Side-chain swaps in a nanobody against a DUF3781 protein

The target was a DUF3781 domain-containing protein from a Hyphomicrobiales bacterium.

Target sequence: MDKQYLVIEDTKKLIAANFTNTEMGLVRIAKNLNLQEMDESEIVRHCHKIILSTPISKIKVRGKNYYLYSHEYLAVLTINRSSLGIITAKPYL

Starting nanobody, numbered sequentially along the chain: QVQLQESGGGLVQAGGSLRLSCAAAGRTSSIQIVGWFRQAPGKEREFVGTMDPKVGITYYADSVKGRFIISRDNAKNTVYLQMNSLKPEDTAVYYCAARTPYSSNYLDYDYWGQGTQVTVSS

The predicted pose of the binder on its target:
């Protein structure tokens, strides 16, 4: 529960504070998660809630990406590790 | 293009407080992250903290946690750095910077202000 846990928590806080979205990425997220009635700011806030609520045990690193598996929001976010850009979101059941 | 202008620097006694402002102009809708950095004489530029002005989430370097607070106004064109419990080692030129979603690295900032001097005397 030492340095490894703190590094992982700092990684989540870093993602939450620095993630970005492209306009096309927000359109894709809205479509994939059925959030098309939300405006861009609302979709960004939704992504932020997913990031903050995802336990660190459900954050996986594979290749160039983080994968955040959210049971609370029934979504998986794919986030590039270098840019912290959200590539996509998909339903997660 | 985005233009950033810092203001609010000056001379302050150790233990004092100072608030810096980062005013943004131009295509400010492209800004997704505002960062604060500082550079002391003879040292490399140091990360201080970030804010996403749309959602208000912040992140701080360990050296300033609990003493510095990044905030924004409701117009979202100005970001502030409130510096409390200042120490002589906080003496530096402070810069604000803005990042858009197109950087390949989250530490790469596209736009920079010209800096404002903060001097903390003992």

Every structure and binding outcome here was predicted by a model, and none was measured in an experiment.

Following S103->D, the first design showed impaired binding in the prediction. S103, in the nanobody's CDR3, had only grazed the target's S83, yet with aspartate there the model could not place the binder with confidence. A negative charge may have been unwelcome here, though so faint a contact explained little. The starting sequence remained the parent, the best design so far and the base for the next swaps.

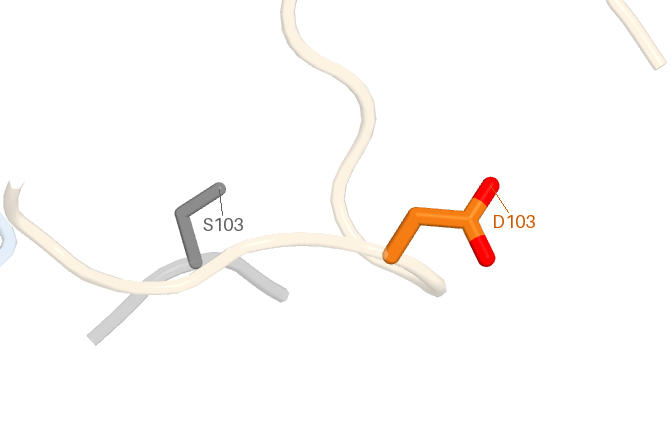
S103->D overlaid on the parent's pose, with no target residue near enough to draw; close-ups show old side chains in gray, new ones in orange and target residues in blue. These views use one predicted model apiece and draw its polar contacts as dashes; only those that persist from model to model count as bonds in the text.

With D52->N + S104->R + Y106->W introduced, the predicted verdict was a large improvement. In CDR3, W106 kept the tyrosine's packing against the target's L14 and L84 and its backbone hydrogen bond to S82, and its broader ring also reached N18. R104 held the same backbone bond to the target's S83 that serine had. In CDR2, position 52 lost its charge and brushed the target's V44 instead of F19, while the binder's V55 gained contact with S41. No single swap could take the credit, and all three went into the new parent.

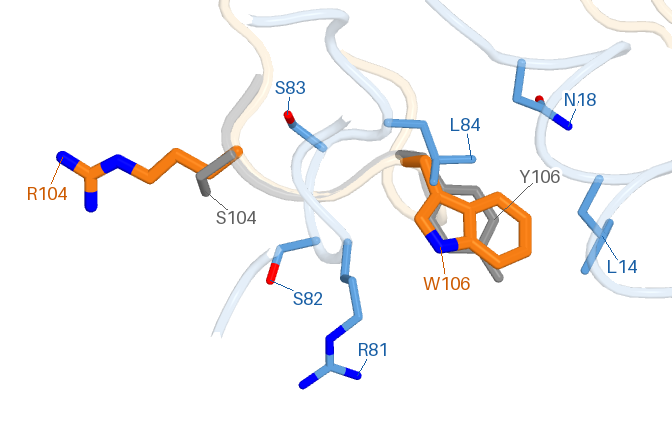
Y106->W and S104->R beside the target's L14, N18, S82, S83 and L84.

Where R104->Y + N105->S + W106->L were made, the modelled affinity fell steeply, and no reliable pose emerged. In the parent, this stretch of CDR3 lay along the target's S82 to L84 loop, with backbone bonds from R104 and W106 and a light touch from N105. Changing three neighbors at once may have disturbed that pairing, but the blame could not be divided. The parent was kept.

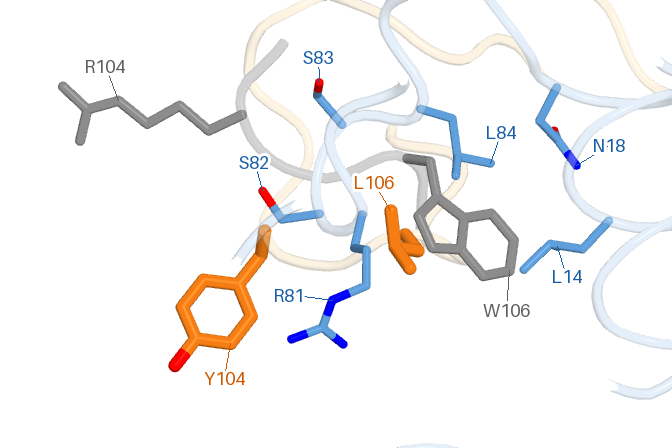
W106->L and R104->Y near the target's L14, N18 and residues R81 to L84.

Introducing I33->R sharply lowered predicted binding. The parent's I33, in CDR1, sat just within reach of the target's A17, F19 and T20, and the arginine version had no dependable placement. Those uncharged residues offered no acidic partner, so a long, positive side chain was probably hard to accommodate. Isoleucine stayed.

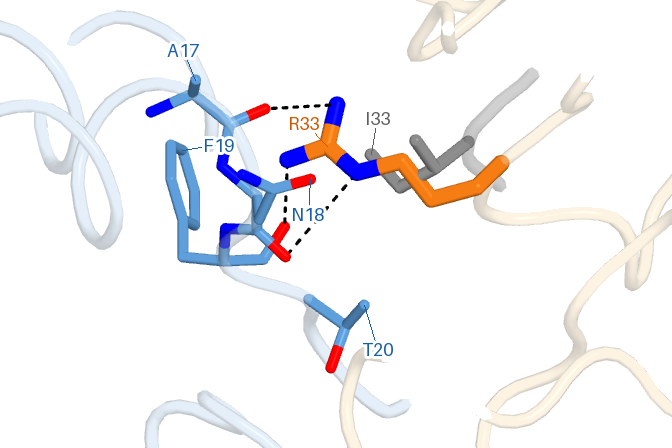
I33->R next to the target's A17, N18, F19 and T20.

Following V55->K + R99->Y + P101->I, the computed complex showed badly impaired binding, and its arrangement became uncertain. The parent's V55 had packed against the target's S41, V44 and R45, with a backbone hydrogen bond to R45. In CDR3, R99 had bonded to the backbone of the target's N18 and S83, and P101 had rested on T22. Lysine near an arginine, the loss of R99's bonds or a looser loop without proline could each have contributed. None of the swaps was retained.

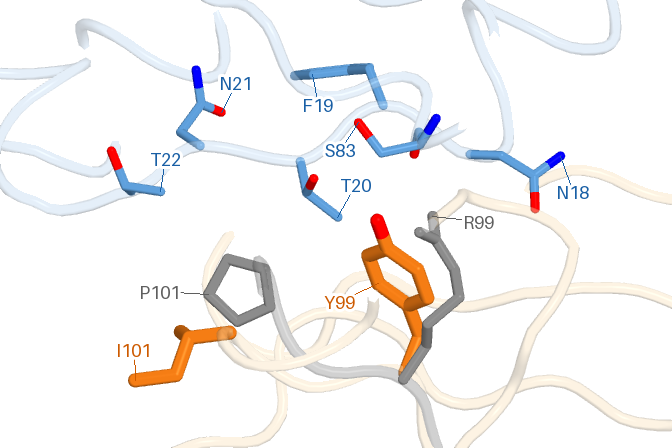
R99->Y and P101->I overlaid on the parent's pose, with the target's N18 to T22 and S83.

With Y102->L introduced, the verdict for predicted binding was essentially no change. The CDR3 tyrosine had leaned on the target's T22, whereas leucine found no lasting contact, and the binder's V55 also came away from S41. Neither contact seemed to matter much. With nothing gained, the parent kept Y102.

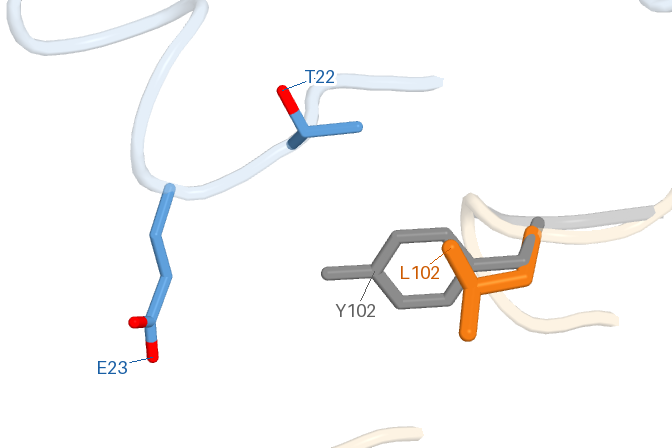
Y102->L by the target's T22 and E23.

Where V55->D was made, the computed affinity dropped heavily, leaving no trustworthy pose. The target's nearby R45 might have looked like a salt-bridge partner, but valine had been packing against it and against the target's V44 and S41. Stripping water from a carboxylate on that partly hydrophobic surface probably cost more than any charge pairing returned. The swap was discarded.

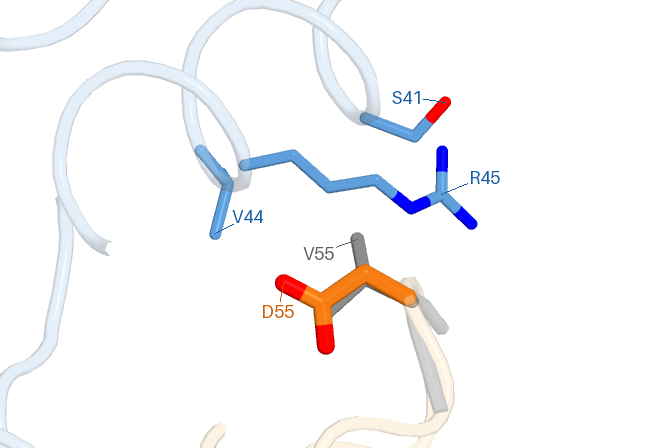
V55->D overlaid on the parent's pose, facing the target's S41, V44 and R45.

Introducing R104->K left predicted binding about intact. Lysine made the same backbone-to-backbone hydrogen bond with the target's S83 that arginine and serine had made. That bond needed no particular side chain, although this swap also preserved length and charge and so was a gentle test. R104 stayed in the parent.

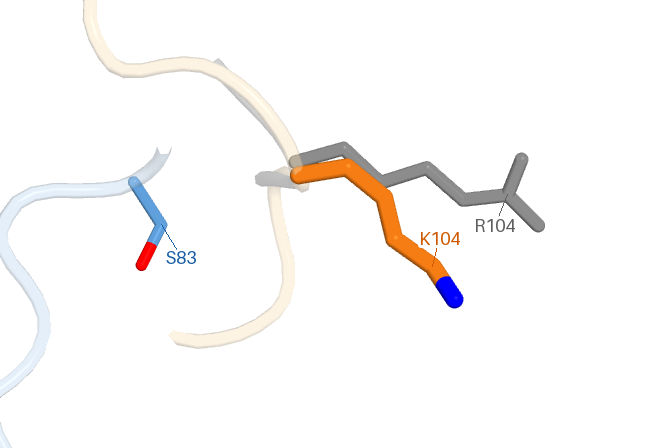
R104->K alongside the target's S83.

Following Q32->A + Y102->G + W106->G, the model showed severely impaired binding and could not settle on a pose. In CDR1, Q32 had packed on the target's T20 and bonded to the backbone of N21. The binder's Y102 had covered T22, and W106 had covered L14, N18 and L84. All three side chains were stripped back together, and two glycines may also have made CDR3 too flexible. The parent was unchanged.

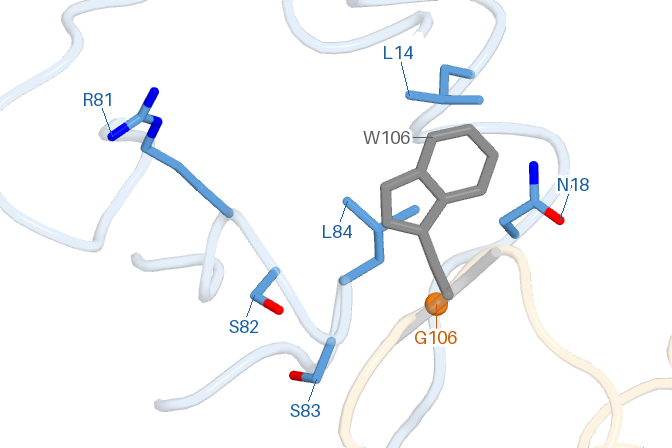
W106->G with the target's L14, N18 and residues R81 to L84.

With P101->V introduced, the predicted verdict was impairment. Proline had packed on the target's T22, but valine only skimmed N21. The binder's Y102 lost T22 as well, and a new backbone bond from R104 to the target's S82 did not compensate. Since Y102's contact had been dispensable earlier, proline's own packing or its grip on the loop's shape was the likelier loss. P101 was kept.

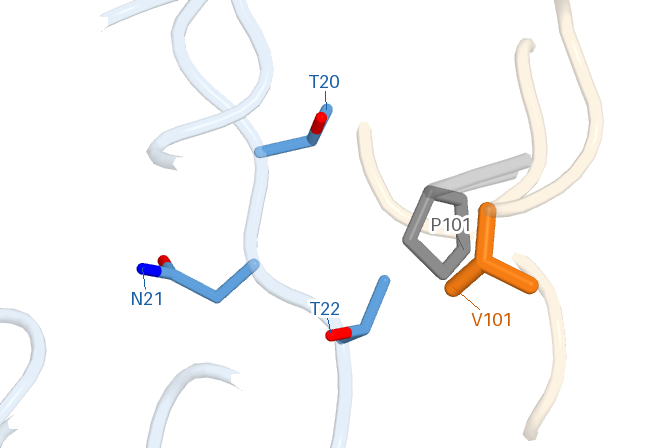
P101->V near the target's T20, N21 and T22.

Where Y59->Q was made, the expected affinity slid a long way, and the binder's placement became unreliable. This CDR2 tyrosine had lain against K13 and A17 on a target helix. A flat ring suits a lysine's hydrocarbon stem and an alanine's methyl group, and the smaller, polar glutamine probably could not cover them as well. Tyrosine stayed.

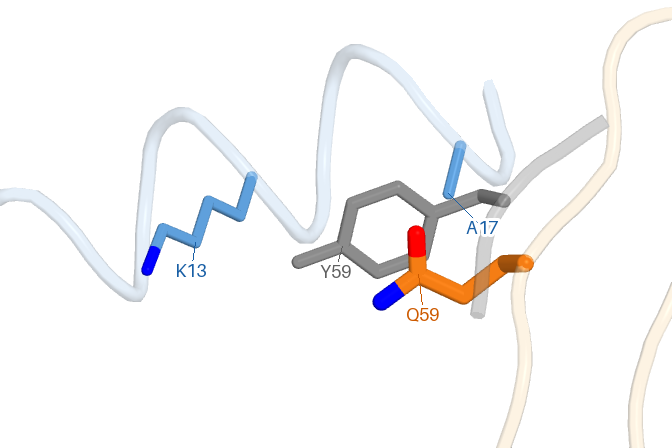
Y59->Q opposite the target's K13 and A17.

Introducing T50->I + Y59->D + R104->Q greatly lowered predicted binding, again without a credible pose. Isoleucine lacked the hydroxyl with which T50, in CDR2, had bonded to the backbone of the target's A17. Aspartate removed the ring lying on the target's K13 and A17, while R104's bond to S83 had involved only backbone. Losing Y59 might have been enough, given the previous design, but the effects were not separated. All three were dropped.

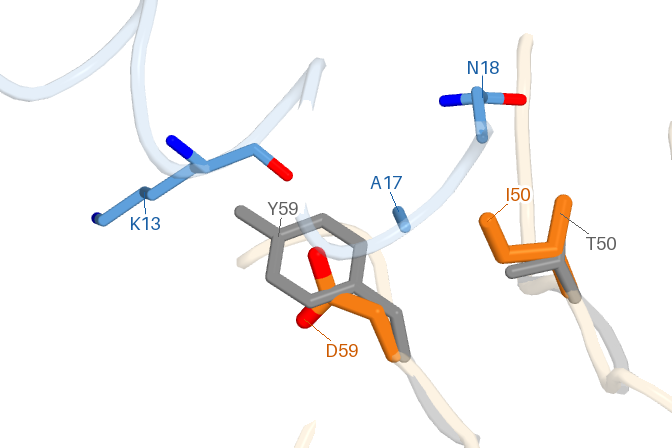
Y59->D and T50->I overlaid on the parent's pose, with the target's K13, A17 and N18.

Following W106->V, the predicted complex showed roughly unchanged binding. Valine no longer reached the target's L14, but it still packed on N18 and L84 and kept the backbone bond to S82. Elsewhere, the binder's P101 picked up N21, while V55 lost S41 and R104 lost its bond to S83. A small hydrophobic side chain apparently sufficed, which cautioned against crediting tryptophan's bulk for the earlier gain. W106 remained in the parent.

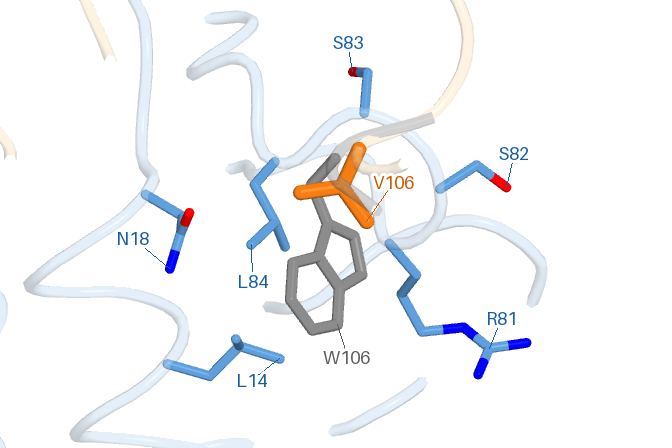
W106->V among the target's L14, N18, S82, S83 and L84.

With Q32->I introduced, the computed verdict was major impairment, with no pose the model trusted. Glutamine had both packed on the target's T20 and hydrogen-bonded to the backbone of N21. Isoleucine could offer packing but no side-chain hydrogen bond, which suggested that the amide mattered at this target loop. Q32 was kept.

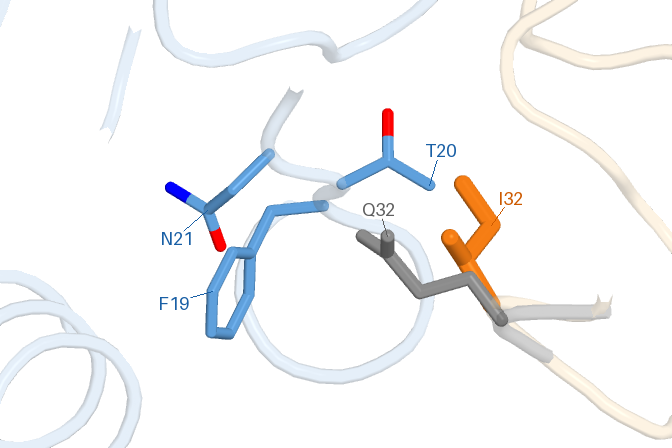
Q32->I overlaid on the parent's pose, beside the target's F19, T20 and N21.

Where I57->V was made, the modelled affinity climbed steeply. Isoleucine had packed on the target's F19 and H48, whereas valine, one carbon smaller, sat on A16 and A17. The rest of CDR2 shifted too: T50 now packed on and bonded to the target's N18, N52 bonded to the backbone of A16, and V55 left S41, V44 and R45. The shorter side chain seemed to let CDR2 seat more closely against the helix carrying A16 to N18. This design became the parent.

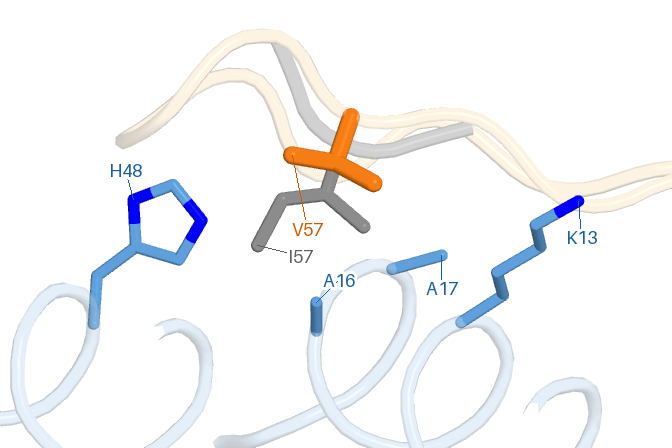
I57->V with the two binders superimposed, showing the target's K13, A16, A17 and H48.

Introducing T100->G raised predicted binding. Threonine and glycine alike made only glancing contact with the target's T20, and the binder's R99 lost its bond to the backbone of S83, so the contacts did not explain the gain. Glycine may have let CDR3 adopt a less strained shape. The swap was carried forward.

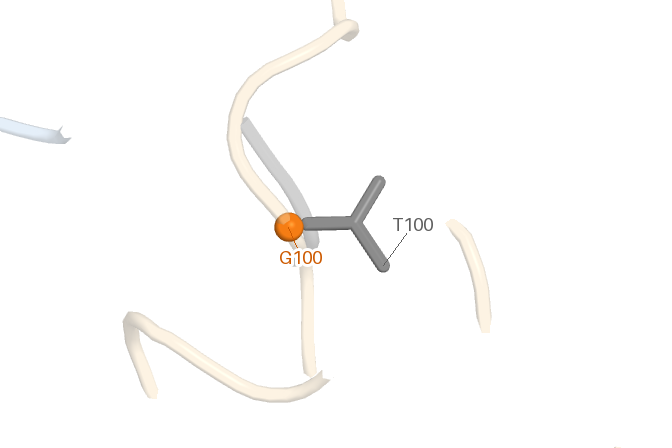
T100->G, with no target residue close enough to be drawn.

That design was the best overall. It carried D52->N + I57->V + T100->G + S104->R + Y106->W, had a confidently modelled interface, and was predicted to bind far better than the start.

Final nanobody: QVQLQESGGGLVQAGGSLRLSCAAAGRTSSIQIVGWFRQAPGKEREFVGTMNPKVGVTYYADSVKGRFIISRDNAKNTVYLQMNSLKPEDTAVYYCAARGPYSRNWLDYDYWGQGTQVTVSS

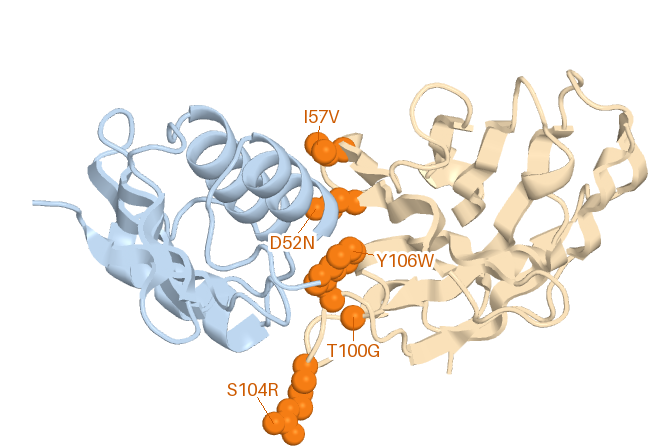
The final complex, with the target in pale blue, the binder in pale orange and the side chains that differ from the start as orange spheres.

For this target, the predictions favored a binder that covered the helix from D10 to N18 and the loop after it. CDR2 did best with a compact valine at 57 against the target's A16, A17 and H48, a nonpolar valine at 55, finally on F19 and H48, and a tyrosine at 59 lying on K13 and L14 and bonding to D10. The binder's polar T50 and N52 supplied hydrogen bonds to the same helix. Along the target's N18 to T22, the favored set was Q32 and R99 for bonds to the backbone, I33 and P101 for packing, and glycine at 100.

At the target's S82 to L84 loop, the predictions favored backbone pairing from binder positions 104 and 106, with a hydrophobic side chain at 106, either tryptophan or valine. Leucine at 102 and lysine at 104 were tolerated. The swaps to avoid, by these predictions, were those that put arginine at 33 or aspartate at 55 or 103, or gave up the amide at 32, the aromatic ring at 59 or the proline at 101.